Nanobody variants against the acyl carrier protein of Deinococcus geothermalis

The target was the acyl carrier protein of Deinococcus geothermalis.

Target sequence: MATFDEVKEVIVDKLGVDADKVTPEARFVEDLGADSLETVELIMGLEDKFGISISDEDAEKIRTVQAAVDYIGSKQ

Starting nanobody, numbered sequentially rather than by an antibody scheme: EVQLVESGGGLVQPGGSLTLSCAASGFTVDDYILAWYRQAPGKKRELVAGVTPDGGLRYMDSVKGRFTISRDNAKNSVYLQMNSLRAEDTAVYYCAAFSRWGGFKDYWGQGTLVTVSS

Here is the predicted structure of the unmutated complex.
Amino acid sequence: MATFDEVKEVIVDKLGVDADKVTPEARFVEDLGADSLETVELIMGLEDKFGISISDEDAEKIRTVQAAVDYIGSKQ
Amino acid sequence: EVQLVESGGGLVQPGGSLTLSCAASGFTVDDYILAWYRQAPGKKRELVAGVTPDGGLRYMDSVKGRFTISRDNAKNSVYLQMNSLRAEDTAVYYCAAFSRWGGFKDYWGQGTLVTVSS
């Protein structure tokens, strides 16, 4: 499926960033400007949208858009 | 053992006020994002208010000007002052603590019920 587009939708919704800025290489904090609460809400939004549970250890590894896409792909 | 324990919920009339308290044990809140979430029957859990370790504040739009979140690191606690309560504020309110990395050592309380009814 188009997991990237679905992840991008959540990112735009939770972070309120321009869709143009959501590239695979974009870092949530450094490039998209997410504050710490926004990163929590983003991960919870991904869990909710994709019906998955993301462990604390795994969530710390999800710092870029592509990392999120890859993680979700590995859980489906 | 790690716990978050909410208190202060109850029945209150519209226009009334309540203060929710959440005390942490088994860890210190200093580097955690502290937040209050709520869930009404049949609805998704939603963020009500959050405060970052650096003091950044976030409120959902419908509670701005009515609710105030505060943290007291010396007491290892977070509070929610709720004023001008409305029927739609009726929900179970949960205290939560998240790591500052957006990490996912989530700690959640068991919840305290707030009922706003005449």
């Amino acid at each position: 499926m188009a997991t990237f587009d679905e992840v991008k939708e959540v990112i735009v919704d939770k972070l309120g960033v321009d869709a143009d800025k959501v590239t695979p290489e974009a870092r949530f904090v450094e490039d998209l400007g997410a504050d710490s609460l926004e990163t929590v809400e983003l991960i919870m939004g991904l869990e909710d949208k994709f019906g998955i549970s993301i462990s604390d250890e795994d969530a710390e590894k999800i710092r870029t858009v592509q990392a999120a896409v890859d993680y979700i792909g590995s859980k489906q | 053992e790690v716990q978050l324990v909410e208190s202060g919920g109850g029945l209150v009339q519209p226009g009334g006020s309540l203060t929710l308290s959440c005390a942490a044990s088994g860890f210190t809140v200093d580097d955690y994002i502290l937040a209050w979430y709520r869930q009404a029957p049949g609805k998704k859990r939603e963020l009500v208010a959050g405060v970052t370790p650096d003091g950044g504040l976030r409120y959902m739009d419908s509670v701005k000007g009515r609710f105030t979140i505060s943290r007291d690191n010396a007491k290892n606690s977070v509070y929610l002052q709720m004023n001008s309560l409305r029927a739609e504020d009726t929900a179970v309110y949960y205290c939560a603590a998240f790591s500052r990395w957006g990490g996912f050592k989530d700690y959640w309380g068991q919840g305290t019920l707030v009922t706003v009814s005449s």

All structures and effects on binding described here were computed, and none was measured in an experiment.

Swapping in Asp106Arg, in CDR3, made the nanobody a stronger predicted binder than the starting design. The aspartate had sat close to the like charge of target Asp56. Arginine instead formed salt bridges with target Glu47 and Asp56, a hydrogen bond to the backbone of Ile54 and a backbone hydrogen bond with Asp56, while the binder's neighboring Lys105 let go of Asp56. Turning repulsion into attraction at this acidic patch was the likely source of the gain, and the mutant became the baseline.

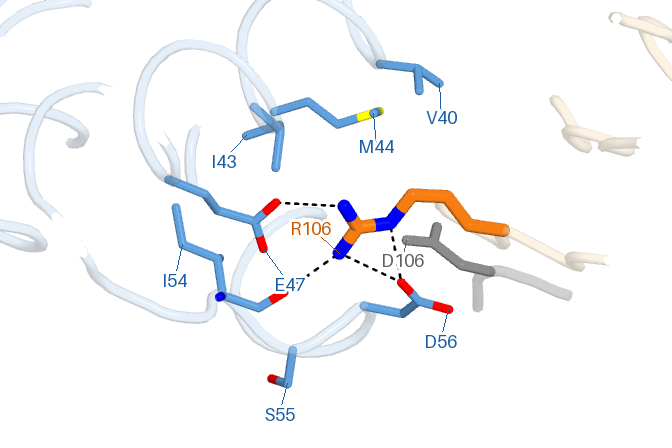
Asp106Arg, with the old side chain in gray, the new one in orange and target residues, including Glu47, Ile54 and Asp56, in blue. The close-ups each come from a single predicted structure, whose polar contacts are dashed; the discussion ignores those that don't recur across predictions.

After Arg58Asn, in CDR2, the binder was predicted to hold the target about as tightly as the baseline did. Asparagine gave up the salt bridges to target Asp35 and Glu38 but still lay against Leu37. Those bridges apparently added little net benefit, as is common when charged groups can interact with water instead. Arg58 stayed.

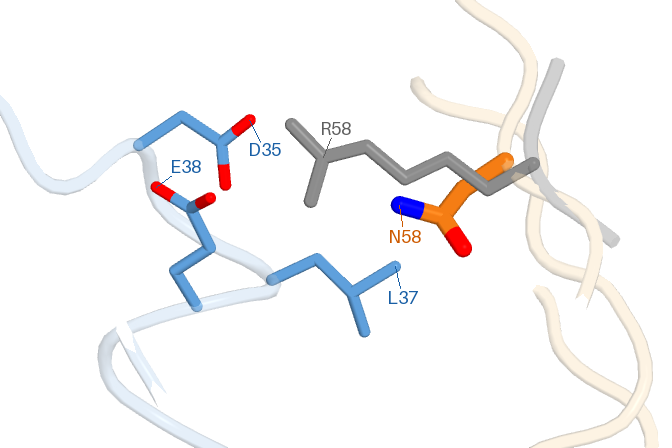
Arg58Asn beside target Asp35, Leu37 and Glu38.

In the CDR3 mutant Phe104His, predicted binding was preserved. Phenylalanine had rested against target Val40, Ile43, Asp56, Ala59 and Glu60. With histidine the binder shifted, and the new residue hydrogen-bonded to target Ser53, touched Ser55 and made a backbone hydrogen bond with Asp56. Binder Ser99 also found a hydrogen bond to target Asp56, so polar contacts in the altered pose may have made up for lost packing. The swap was not kept.

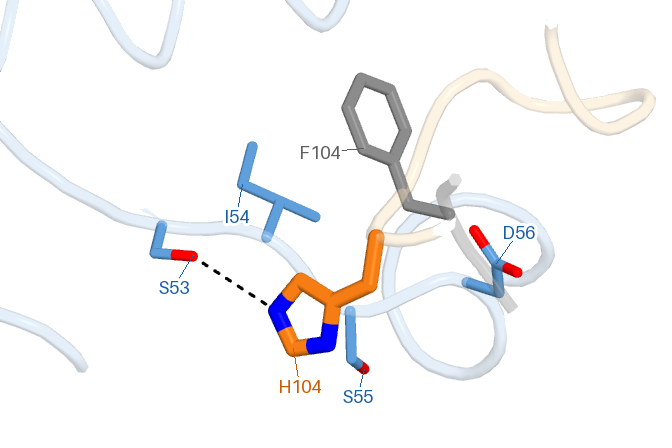
Phe104His, with the old binder laid onto the new pose, near target Ser53, Ser55 and Asp56.

The binder carrying Arg100Val, also in CDR3, outperformed the baseline in predicted binding. Arginine had only grazed target Ser36, whereas valine settled against it. A short, branched side chain seemed to fit this spot on the helix better than a long, flexible one, even though the target as a whole was acidic. Val100 joined Arg106 in the baseline.

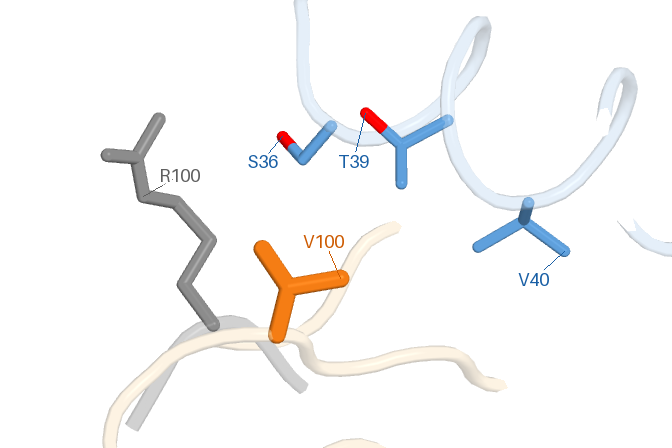
Arg100Val beside target Ser36, Thr39 and Val40.

Swapping in Phe104Lys + Arg106Lys left a far weaker predicted binder, with a shifted pose. Lys104 still reached target Asp56, Ala59 and Glu60 but lost the hydrophobic Val40 and Ile43. Lys106 kept only the salt bridge to target Glu47, plausibly because an amine cannot span as many partners as a guanidinium group. Since the swaps came together, the damage could not be assigned to either, and both were dropped.

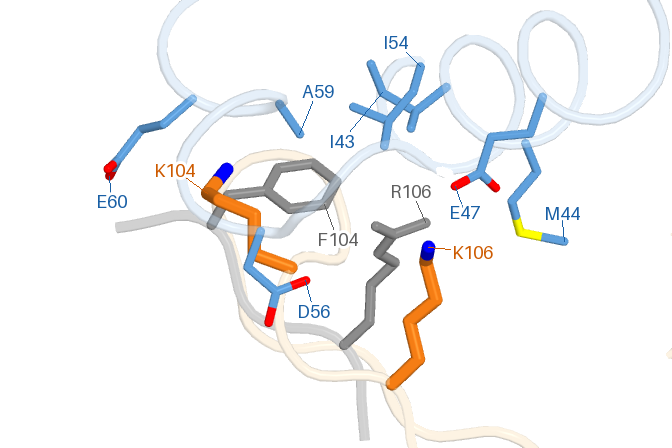
Phe104Lys + Arg106Lys among target Ile43, Glu47, Ile54, Asp56, Ala59 and Glu60.

After Thr52Leu, in CDR2, the modelled grip on the target was tighter than the baseline's. Threonine had made no consistent contact, but leucine reached target Leu37, which already lay against binder Ile33 and Leu47. The longer nonpolar side chain probably helped bury that leucine more fully. Leu52 was carried forward.

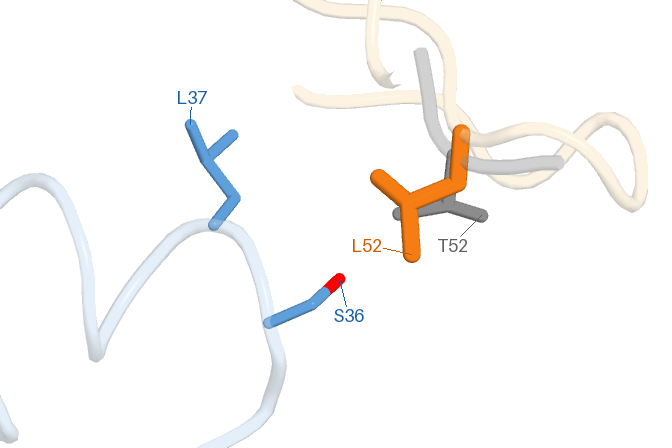
Thr52Leu beside target Ser36 and Leu37.

In the mutant Phe104Tyr, computed binding was diminished. Tyrosine touched the same target residues as phenylalanine and kept a backbone hydrogen bond with Glu60, although binder Arg106 lost its backbone hydrogen bond with target Asp56. The added hydroxyl may have been awkward to accommodate, but the contacts did not clearly explain the loss. Phe104 remained.

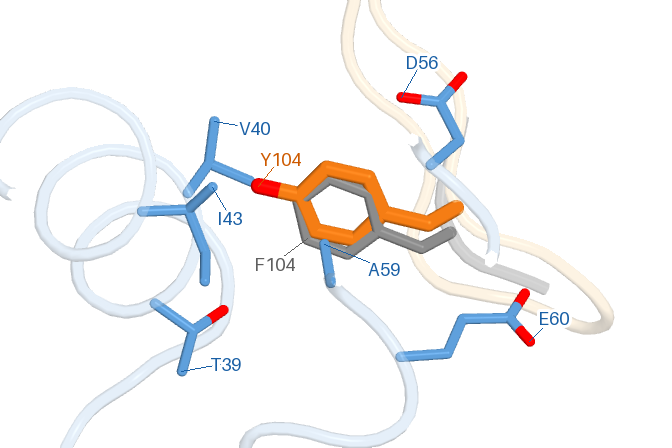
Phe104Tyr among target Val40, Ile43, Asp56, Ala59 and Glu60.

The binder carrying Trp101Tyr, in CDR3, slightly outperformed the baseline in predicted binding. Tryptophan had no stable partner in the baseline, and tyrosine merely brushed target Ser36, which offered little explanation for the small gain. Tyr101 entered the baseline.

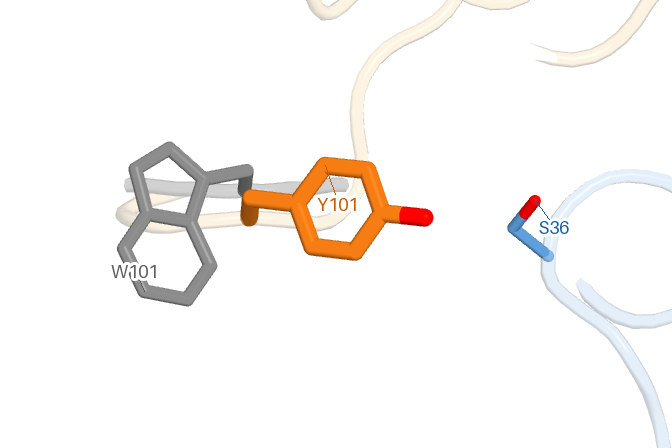
Trp101Tyr near target Ser36.

Swapping in Gly103Ile, in CDR3, weakened predicted binding. Either residue only skimmed target Glu60, so the added bulk bought no packing, and the adjacent binder Phe104 lost touch with target Ile43. Glycine may have allowed a loop shape that seated the ring well and that a branched residue resisted. Gly103 was retained.

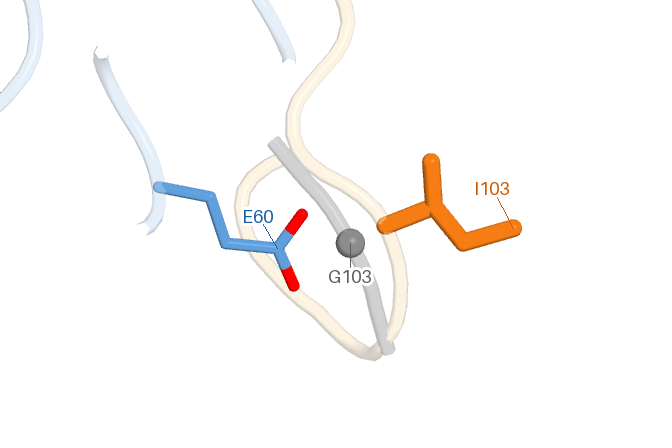
Gly103Ile near target Glu60.

After Ile33Ser, in CDR1, the binder was predicted to hold on far more loosely than the baseline. Isoleucine had covered target Ser36 and Leu37, whereas serine offered only a hydrogen bond to Ser36. Elsewhere, binder Arg58 lost its salt bridge to target Asp35 and binder Phe104 came away from target Val40. New framework contacts with target Met44 and Asp48 did not compensate, suggesting that nonpolar bulk over Leu37 mattered more than a hydrogen bond. The swap was discarded.

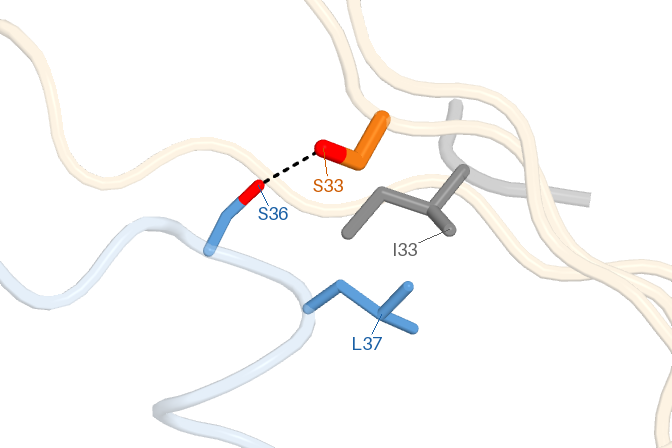
Ile33Ser beside target Ser36 and Leu37.

In the mutant Arg58Tyr, predicted binding fell. Tyrosine stayed against target Leu37 and gave up the salt bridge to Asp35, but asparagine had done the same earlier without penalty. The likelier cause was the bulky ring disturbing other contacts: binder Leu52 came off target Leu37, and binder Arg106 lost its contact with target Val40 and its backbone hydrogen bond with Asp56. The baseline kept Arg58.

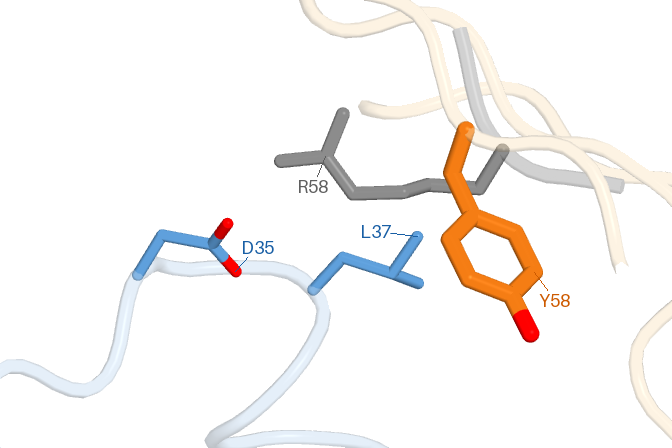
Arg58Tyr beside target Asp35 and Leu37.

The binder carrying Phe104Val fell far short of the baseline in computed binding. Valine still met target Asp56, Ala59 and Glu60, and made a backbone hydrogen bond with Glu60, but no longer reached Val40 or Ile43. Histidine had also left that hydrophobic pair, though with new polar contacts in return. Valine seemed to offer too little in exchange, and it was not kept.

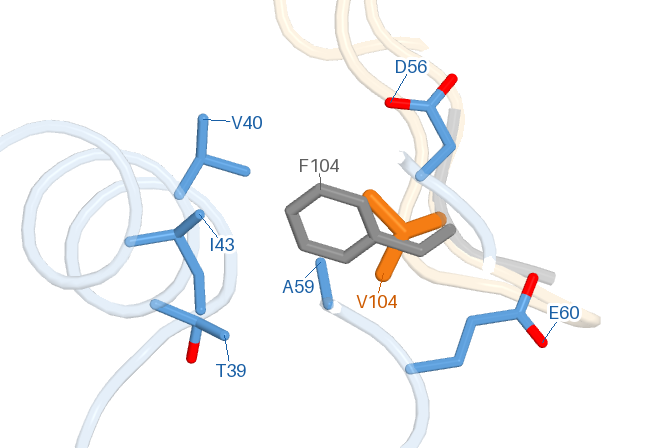
Phe104Val among target Val40, Ile43, Asp56, Ala59 and Glu60.

Swapping in Val100Thr + Tyr101Glu gave a slightly stronger predicted binder. Threonine, similar in shape to valine, sat against target Ser36 as before, while glutamate lost the faint touch that tyrosine had made there. The contacts did not reveal which swap helped, and both passed into the baseline.

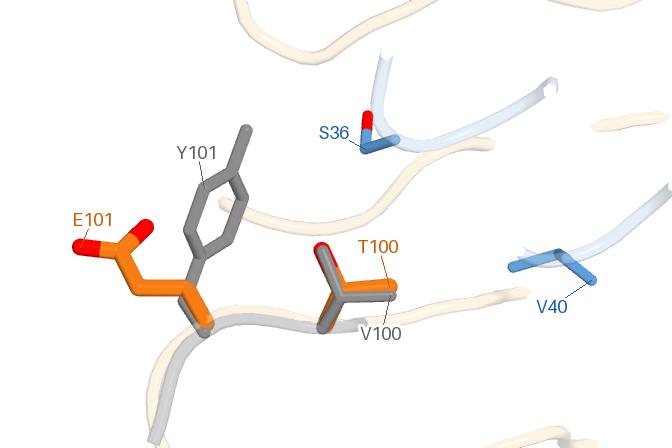
Val100Thr + Tyr101Glu near target Ser36 and Val40.

After Glu101Tyr, the binder was expected to hold the target about as tightly as the baseline. Neither residue kept a lasting contact with the target. Because this mutant restored tyrosine while keeping Thr100, it hinted that the preceding small gain owed more to the threonine, whose hydroxyl might suit the polar target Ser36. Glu101 stayed.

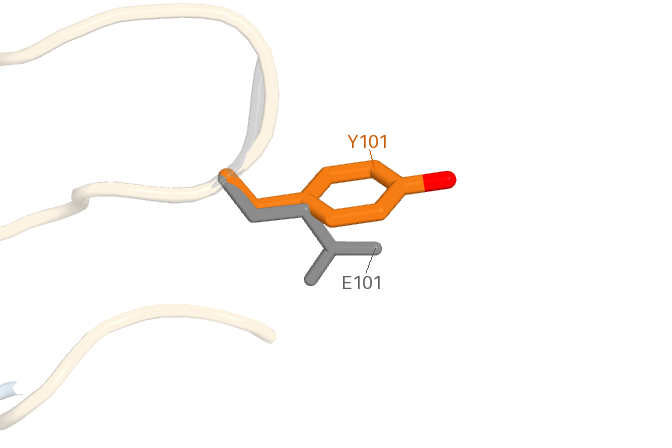
Glu101Tyr, with no target residue close enough to be drawn.

The best design overall carried Thr52Leu + Arg100Thr + Trp101Glu + Asp106Arg. It was predicted to bind far better than the starting nanobody, and its interface was modelled with confidence.

Final sequence: EVQLVESGGGLVQPGGSLTLSCAASGFTVDDYILAWYRQAPGKKRELVAGVLPDGGLRYMDSVKGRFTISRDNAKNSVYLQMNSLRAEDTAVYYCAAFSTEGGFKRYWGQGTLVTVSS

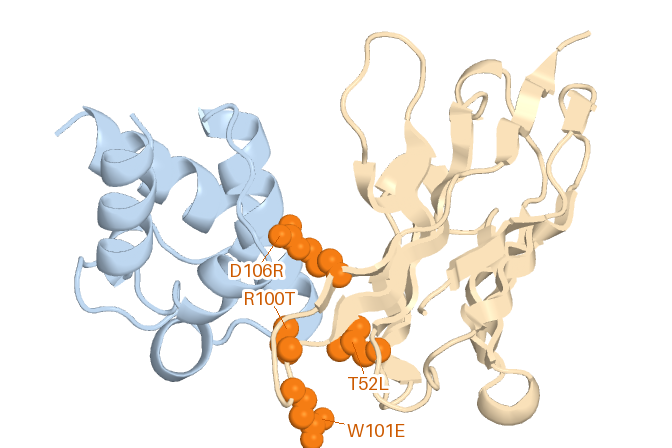
The whole final complex, with the target in pale blue, the binder in pale orange and the side chains that differ from the start as orange spheres.

Taken together, the predictions favored a binder that covered the target's hydrophobic helix face and met the adjoining acidic patch with positive charge. Around target Leu37, that meant sizeable aliphatic side chains at binder positions 33 and 52. Over target Val40 and Ile43 it meant phenylalanine at binder position 104, matched only by histidine in a shifted pose, with glycine beside it at 103. At target Glu47 and Asp56 it meant arginine at binder position 106, and against target Ser36 a small branched residue, threonine or valine, at 100. Binder Tyr37, Leu47, Phe98 and Trp108 completed the interface but were never varied. Position 101 mattered little, and 58 accepted asparagine in place of arginine.

The predictions disfavored a binder with aspartate at 106, serine at 33, tyrosine at 58, isoleucine at 103, valine or tyrosine at 104, or lysines at 104 and 106 together.